# A nanobody on the surface of PreQ(1) synthase

The surface this nanobody covers on PreQ(1) synthase from Actinomycetota is a patchwork of helix faces, strand residues and loops, mixing nonpolar side chains with polar and charged ones.

Target sequence: MEKANQEPVLGRPDSTPTTQIDTFSTEGPVESVHFRSSELTAVCPVTNQPDFYTIDISYSPESICIETKSLKLFLRTFEGVGIFAEHLAPRIANHLGEAVLVPVKVTLEQQIRGGIITTVTSVSNN

Starting binder: QVQLVESGGGLVQVGGSLRLSCVVSGSTSSRSILGWYRQAPGKRREMVADITPEGPALYAGSVKGRFTISRDNAKKTSYLQMNNVKPEDTGVYYCRLDDVGVYWGQGTQVTVSS

Backbone model:
Amino acid sequence: MEKANQEPVLGRPDSTPTTQIDTFSTEGPVESVHFRSSELTAVCPVTNQPDFYTIDISYSPESICIETKSLKLFLRTFEGVGIFAEHLAPRIANHLGEAVLVPVKVTLEQQIRGGIITTVTSVSNN
Amino acid sequence: QVQLVESGGGLVQVGGSLRLSCVVSGSTSSRSILGWYRQAPGKRREMVADITPEGPALYAGSVKGRFTISRDNAKKTSYLQMNNVKPEDTGVYYCRLDDVGVYWGQGTQVTVSS
């Protein structure tokens, strides 16, 4: 029997960052979904220092919802990536919007740096 | 100072394949996202694909499964492999670097003919 036991203890790629967003169908009325995570990091392109974010993601599903593990792995693709918050927010929003086919709102709050707290909000196109 | 030069554009038949290259020169971060955008006449420039330094990539829905972006960090080059091309893929393809600023190449024309 091929692949009878696929255990993640061997460091299998199911924990590897990926851009794949998995979805599942709604089975009843869901007015809105909101995710919050403080596990989003990237790098400032100017200073090469880490940027730490709290991200808020919200949408009103029509028929499909974002699966949380795939979302977590997608957010991890930005570790070590040099990107401004103003570019990061719409990139995340648009990718998620394509997955669920409704507008997705993303708010990034960057950890304070130089006495400034930067908050960026983006809503996906279409 | 920072310069992006695309190459590999041209005429390709429907269903065919083409490989675009973008060489980045100048002082740039190795942490920056490299991407490909395209613009058809009368339309706004749209994202086709981009790739992080570690390899995860995003694709527009219209090209997913047909195009593959890759990068060679040592050569500071990104590649766009275009397979099974369609007439809708016709346009000017631009390389983009998202670094301390946004940098664009001059573009390379891709024309898909039947």

Numbering runs sequentially along each chain, without an antibody scheme. Every structure and outcome here is a model's prediction, not an experimental result. Each mutant is made from, and compared with, the best design so far, the incumbent.

## CDR1 and its neighbours

Introduced into the starting design, isoleucine 33 to leucine produces a large loss in predicted binding. The binder's Ile33 rests on target Val81 and Arg91, whereas the mutant cannot be placed reliably. Both side chains are nonpolar and equal in size, so the position of the branch probably matters.

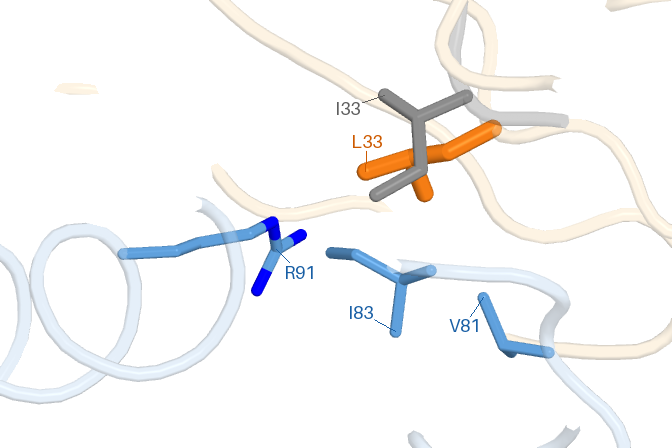
Isoleucine 33 to leucine near Val81 and Arg91, with the old side chain gray, the new one orange and target residues blue. These views use one predicted model apiece and draw its polar contacts as dashes; some don't hold up in repeat predictions, and the text doesn't count them.

With arginine 31 to histidine and alanine 57 to glutamine, the modelled interaction loses much of its strength. Arg31 lies against target Val43, hydrogen-bonds to Asn48 and pairs backbones with Gly82, while Ala57 makes a backbone hydrogen bond to target Thr19. The mutant's placement is uncertain, and neither change can be blamed alone.

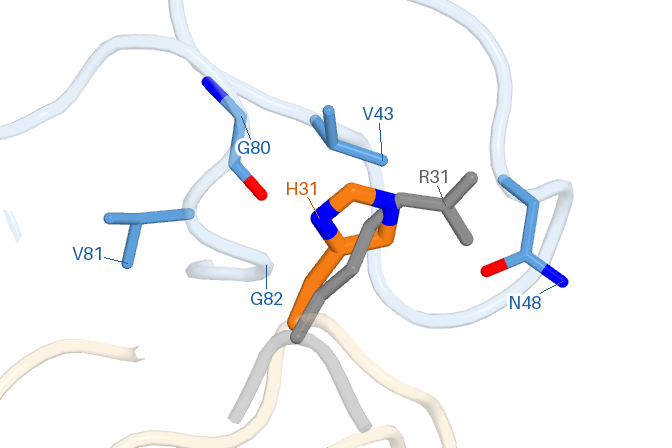
Arginine 31 to histidine, laid onto the earlier pose, near Val43, Asn48 and Gly82.

For aspartate 99 to tryptophan, predicted affinity points sharply down. Asp99, in CDR3, only grazes target Pro45 and Phe84, yet the mutant finds no dependable binding mode. There may be too little room for an indole ring.

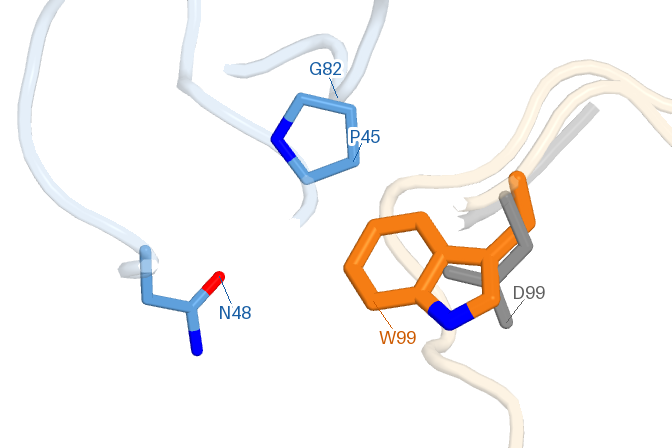
Aspartate 99 to tryptophan near Pro45, Asn48 and Gly82.

Changing aspartate 98 to glutamine leaves computed affinity far below the incumbent's. Asp98 leans on target His87 and hydrogen-bonds to it, while the longer, neutral glutamine yields no trustworthy complex. Charge, length or both may matter.

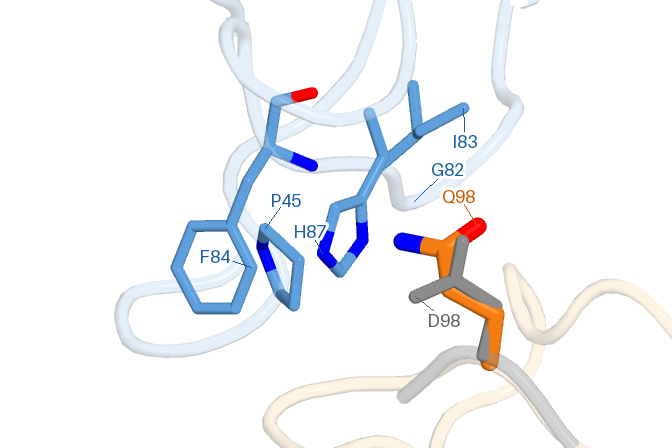
Aspartate 98 to glutamine, laid onto the earlier pose, near Phe84 and His87.

Isoleucine 33 to proline produces a large loss in predicted binding, again without a settled pose. Proline has less reach toward target Val81 and Arg91, and its ring may distort the binder's backbone.

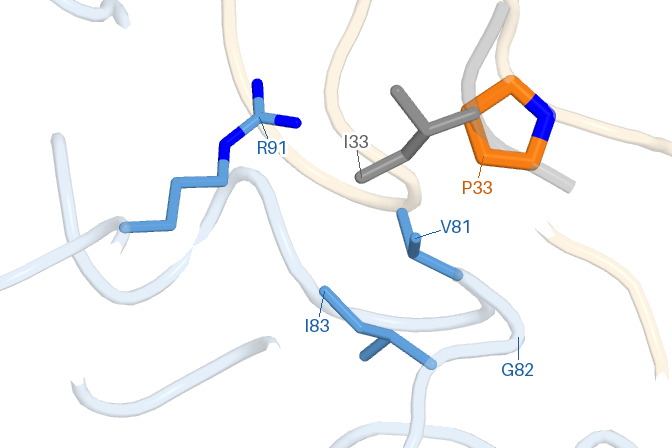
Isoleucine 33 to proline, laid onto the earlier pose, near Val81 and Arg91.

The interaction modelled for arginine 31 to phenylalanine is much weaker than the incumbent's, and its geometry is unresolved. A rigid ring cannot supply arginine's hydrogen bond to target Asn48 and may fit poorly beside Val43.

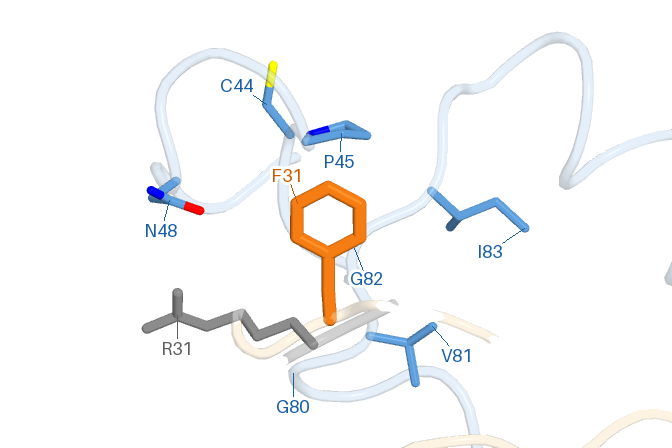
Arginine 31 to phenylalanine, laid onto the earlier pose, near Pro45, Asn48 and Gly82.

For arginine 31 to histidine with leucine 58 to threonine, predicted affinity falls steeply. Besides Arg31, this removes a nonpolar CDR2 side chain that lies across target Thr19, Arg91 and His95. No reliable complex emerges to separate the effects.

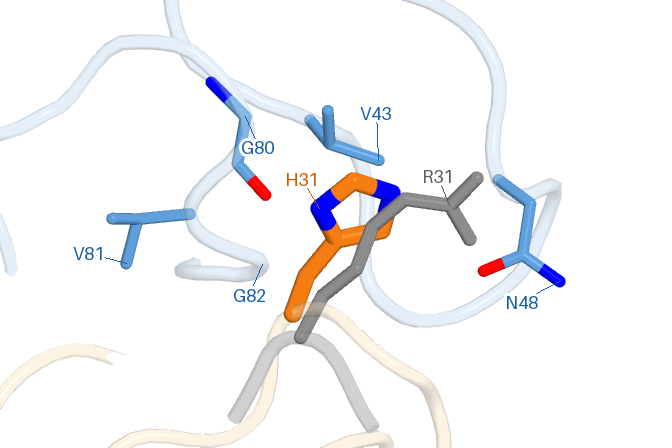
Arginine 31 to histidine, laid onto the earlier pose, near Val43, Gly80 and Gly82.

## CDR3 and the polar contacts

Changing glycine 101 to arginine raises computed affinity far above the incumbent's, and this mutant takes its place. Neither residue touches the target consistently, so direct contacts do not explain the gain. In the new incumbent, Arg31 hydrogen-bonds to the backbone of target Gly80 instead of Asn48, and Leu58 also meets target Phe74.

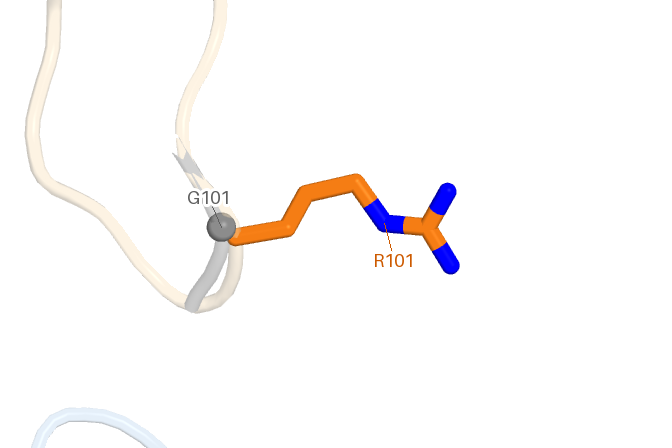
Glycine 101 to arginine, with no target residue close enough to draw.

Introduced together, aspartate 50 to glutamate and aspartate 98 to asparagine produce a large loss in predicted binding, with no dependable pose. Glutamate lengthens the acid that forms a salt bridge with target Arg91, and asparagine removes the charge beside target His87. Either could be responsible.

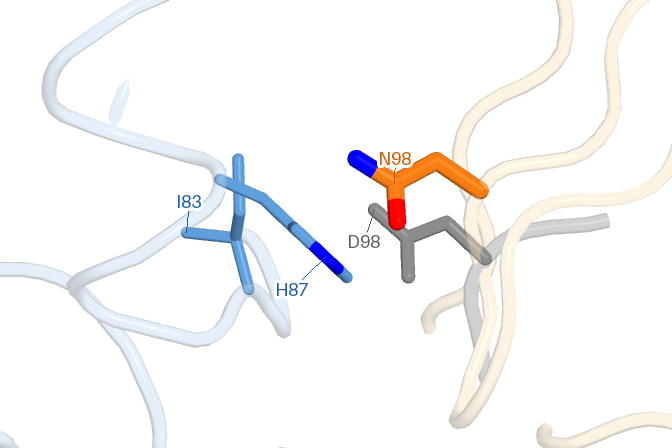
Aspartate 98 to asparagine near Ile83 and His87.

With arginine 31 to asparagine, the modelled interaction weakens greatly. Asn31 keeps the backbone pairing with target Gly82 and hydrogen-bonds to Asn48, but gives up Val43 and Gly80. A short polar group apparently cannot replace arginine's long aliphatic stem.

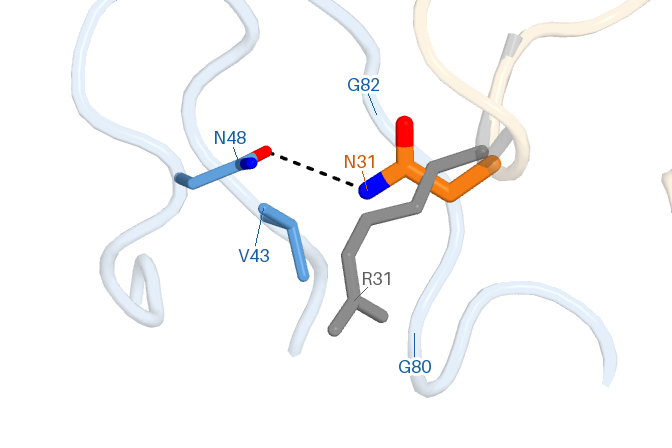
Arginine 31 to asparagine near Val43, Asn48, Gly80 and Gly82.

## CDR2, the helices and the flanking loops

For leucine 58 to phenylalanine, predicted affinity points down. The ring keeps target Thr19, Phe74 and His95 but exchanges Arg91 for Phe78. Elsewhere, binder Pro53 meets target Val81, and target Arg91 gains a salt bridge from Asp98 but also a like-charged neighbour, binder Arg96. The added contacts bring no net benefit, perhaps because the ring is too bulky.

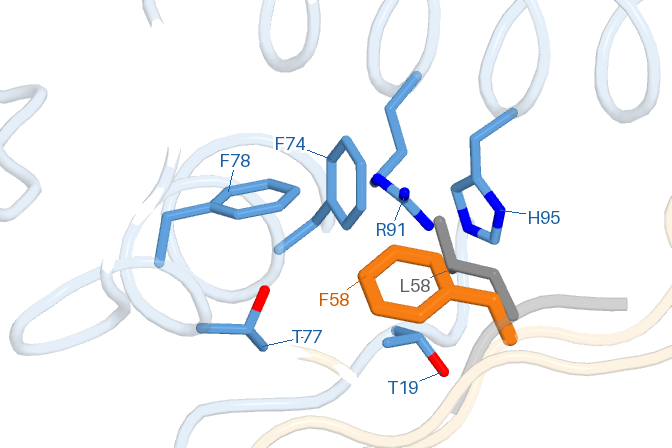
Leucine 58 to phenylalanine near Phe74, Phe78, Arg91 and His95.

Changing proline 56 to phenylalanine increases computed affinity, giving a new incumbent. Pro56 rests on target Thr77 alone, whereas Phe56 also reaches Pro17. Aromatic rings pack well against proline, which plausibly explains the gain, even though binder Arg96 again approaches target Arg91.

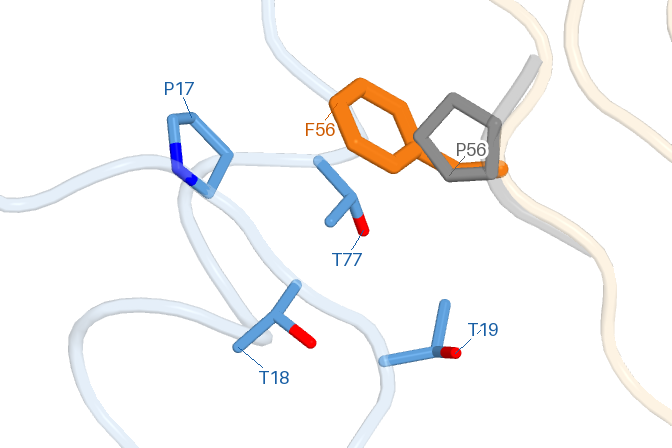
Proline 56 to phenylalanine near Pro17, Thr18 and Thr77.

Introduced together, arginine 31 to asparagine and leucine 58 to tyrosine produce a large loss in predicted binding. The binder adopts a different pose: Asn31 moves to target Phe74, Arg91 and His95, the patch Leu58 had covered, and Tyr58 lands on Pro17. New hydrogen bonds from Asn31 do not make up for the original arrangement.

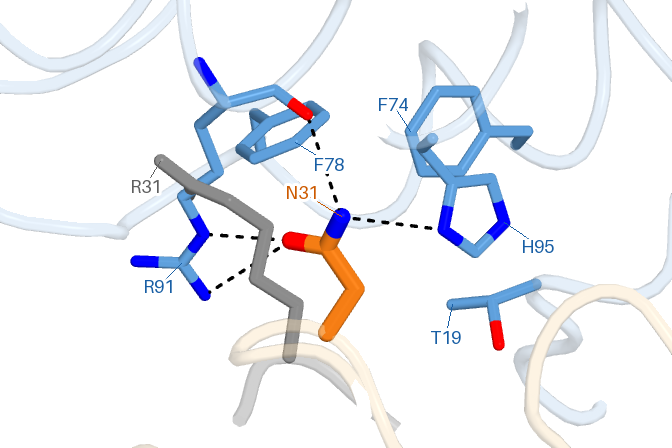
Arginine 31 to asparagine, with the old binder laid onto the new pose, near Phe74, Arg91 and His95.

With leucine 58 to isoleucine and aspartate 99 to lysine, the modelled interaction loses strength. Ile58 keeps leucine's partners, and Lys99 still only brushes target Pro45 and Phe84. Binder Pro53 and Phe56 pick up target Val81 and Thr18, and Arg96 draws away from target Arg91, but Arg31 loses its bond to Gly80. That loss may contribute, though neither change is isolated.

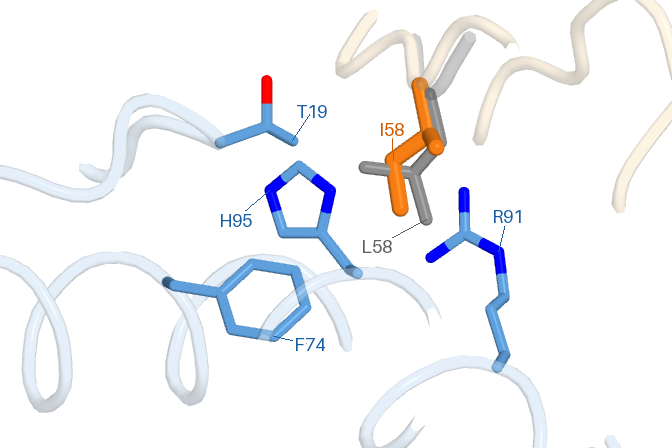
Leucine 58 to isoleucine near Thr19, Phe74, Arg91 and His95.

For arginine 31 to leucine, predicted affinity drops. Leucine preserves the packing on target Val43 and the backbone pairing with Gly82, but cannot hydrogen-bond to Gly80. The site seems to want both an aliphatic stem and a polar tip.

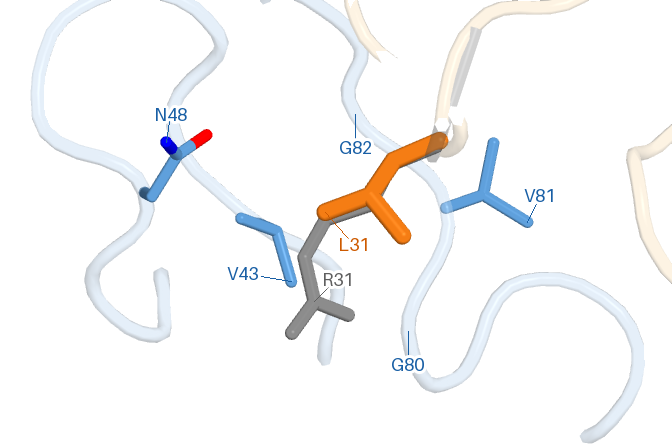
Arginine 31 to leucine near Val43, Gly80 and Gly82.

Changing isoleucine 33 to methionine and threonine 52 to methionine increases computed affinity, and the pair joins the incumbent. Met33 retains target Val81 and Arg91, its unbranched chain perhaps adapting where leucine and proline cannot. Met52 extends beyond threonine's partner, Val81, to Thr77 and Phe78. Binder Pro53 and Phe56 gain target Val81 and Thr18, while Asp98 stops packing against His87. Broader nonpolar contact is a likely cause, but the credit belongs to the pair.

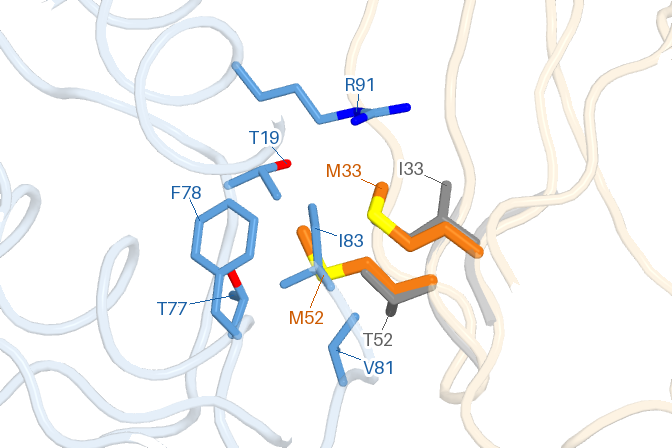
Threonine 52 to methionine and isoleucine 33 to methionine near Thr77, Phe78, Val81 and Arg91.

Leucine 58 to methionine produces essentially no net change in predicted binding, so leucine stays. Like phenylalanine, methionine trades target Arg91 for Phe78 while keeping Thr19, Phe74 and His95. Its better result suggests that the ring's shape, more than the trade, accounts for phenylalanine's cost.

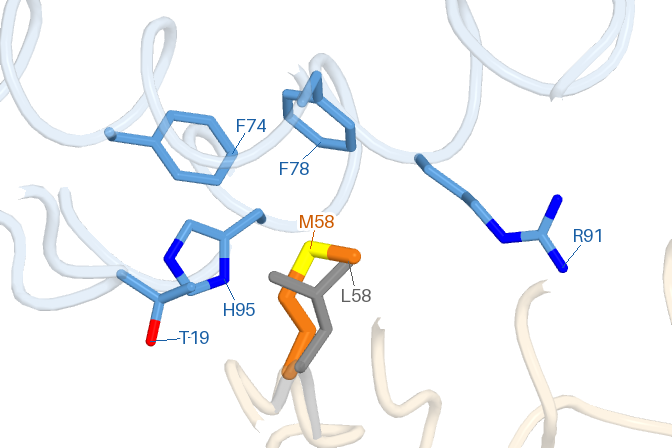
Leucine 58 to methionine near Phe74, Phe78, Arg91 and His95.

With valine 102 to threonine, the modelled interaction keeps about the incumbent's strength, and valine is retained. These similarly shaped residues both just skim target His87, so the hydroxyl probably has little to act on.

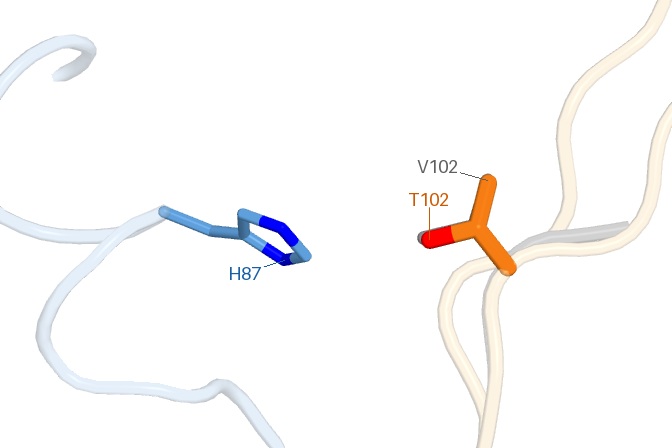
Valine 102 to threonine near His87.

## The interface as a whole

The best design carries Met33, Met52, Phe56 and Arg101. Its interface is modelled with confidence, and its predicted binding is far stronger than the starting design's.

Final binder: QVQLVESGGGLVQVGGSLRLSCVVSGSTSSRSMLGWYRQAPGKRREMVADIMPEGFALYAGSVKGRFTISRDNAKKTSYLQMNNVKPEDTGVYYCRLDDVRVYWGQGTQVTVSS

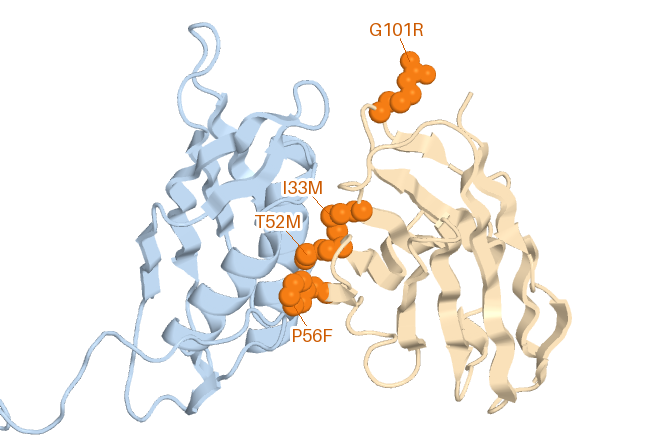
The final complex, with the target pale blue, the binder pale orange and side chains that differ from the start as orange spheres.

The predictions favor a nonpolar core on this target: methionines at binder positions 33 and 52 around target Val81, phenylalanine at 56 against Pro17, Thr18 and Thr77, and leucine or methionine at 58 over Phe74 and His95. Around that core they favor Arg31, spanning target Val43, Gly80 and Gly82, and keeping Asp50 and Asp98, which both end up in salt bridges with target Arg91. Arginine at 101 is also preferred, for reasons the contacts leave open.

They disfavor shorter or aromatic replacements for Arg31, leucine or proline at 33, an aromatic ring at 58, a neutral amide at 98 and tryptophan at 99.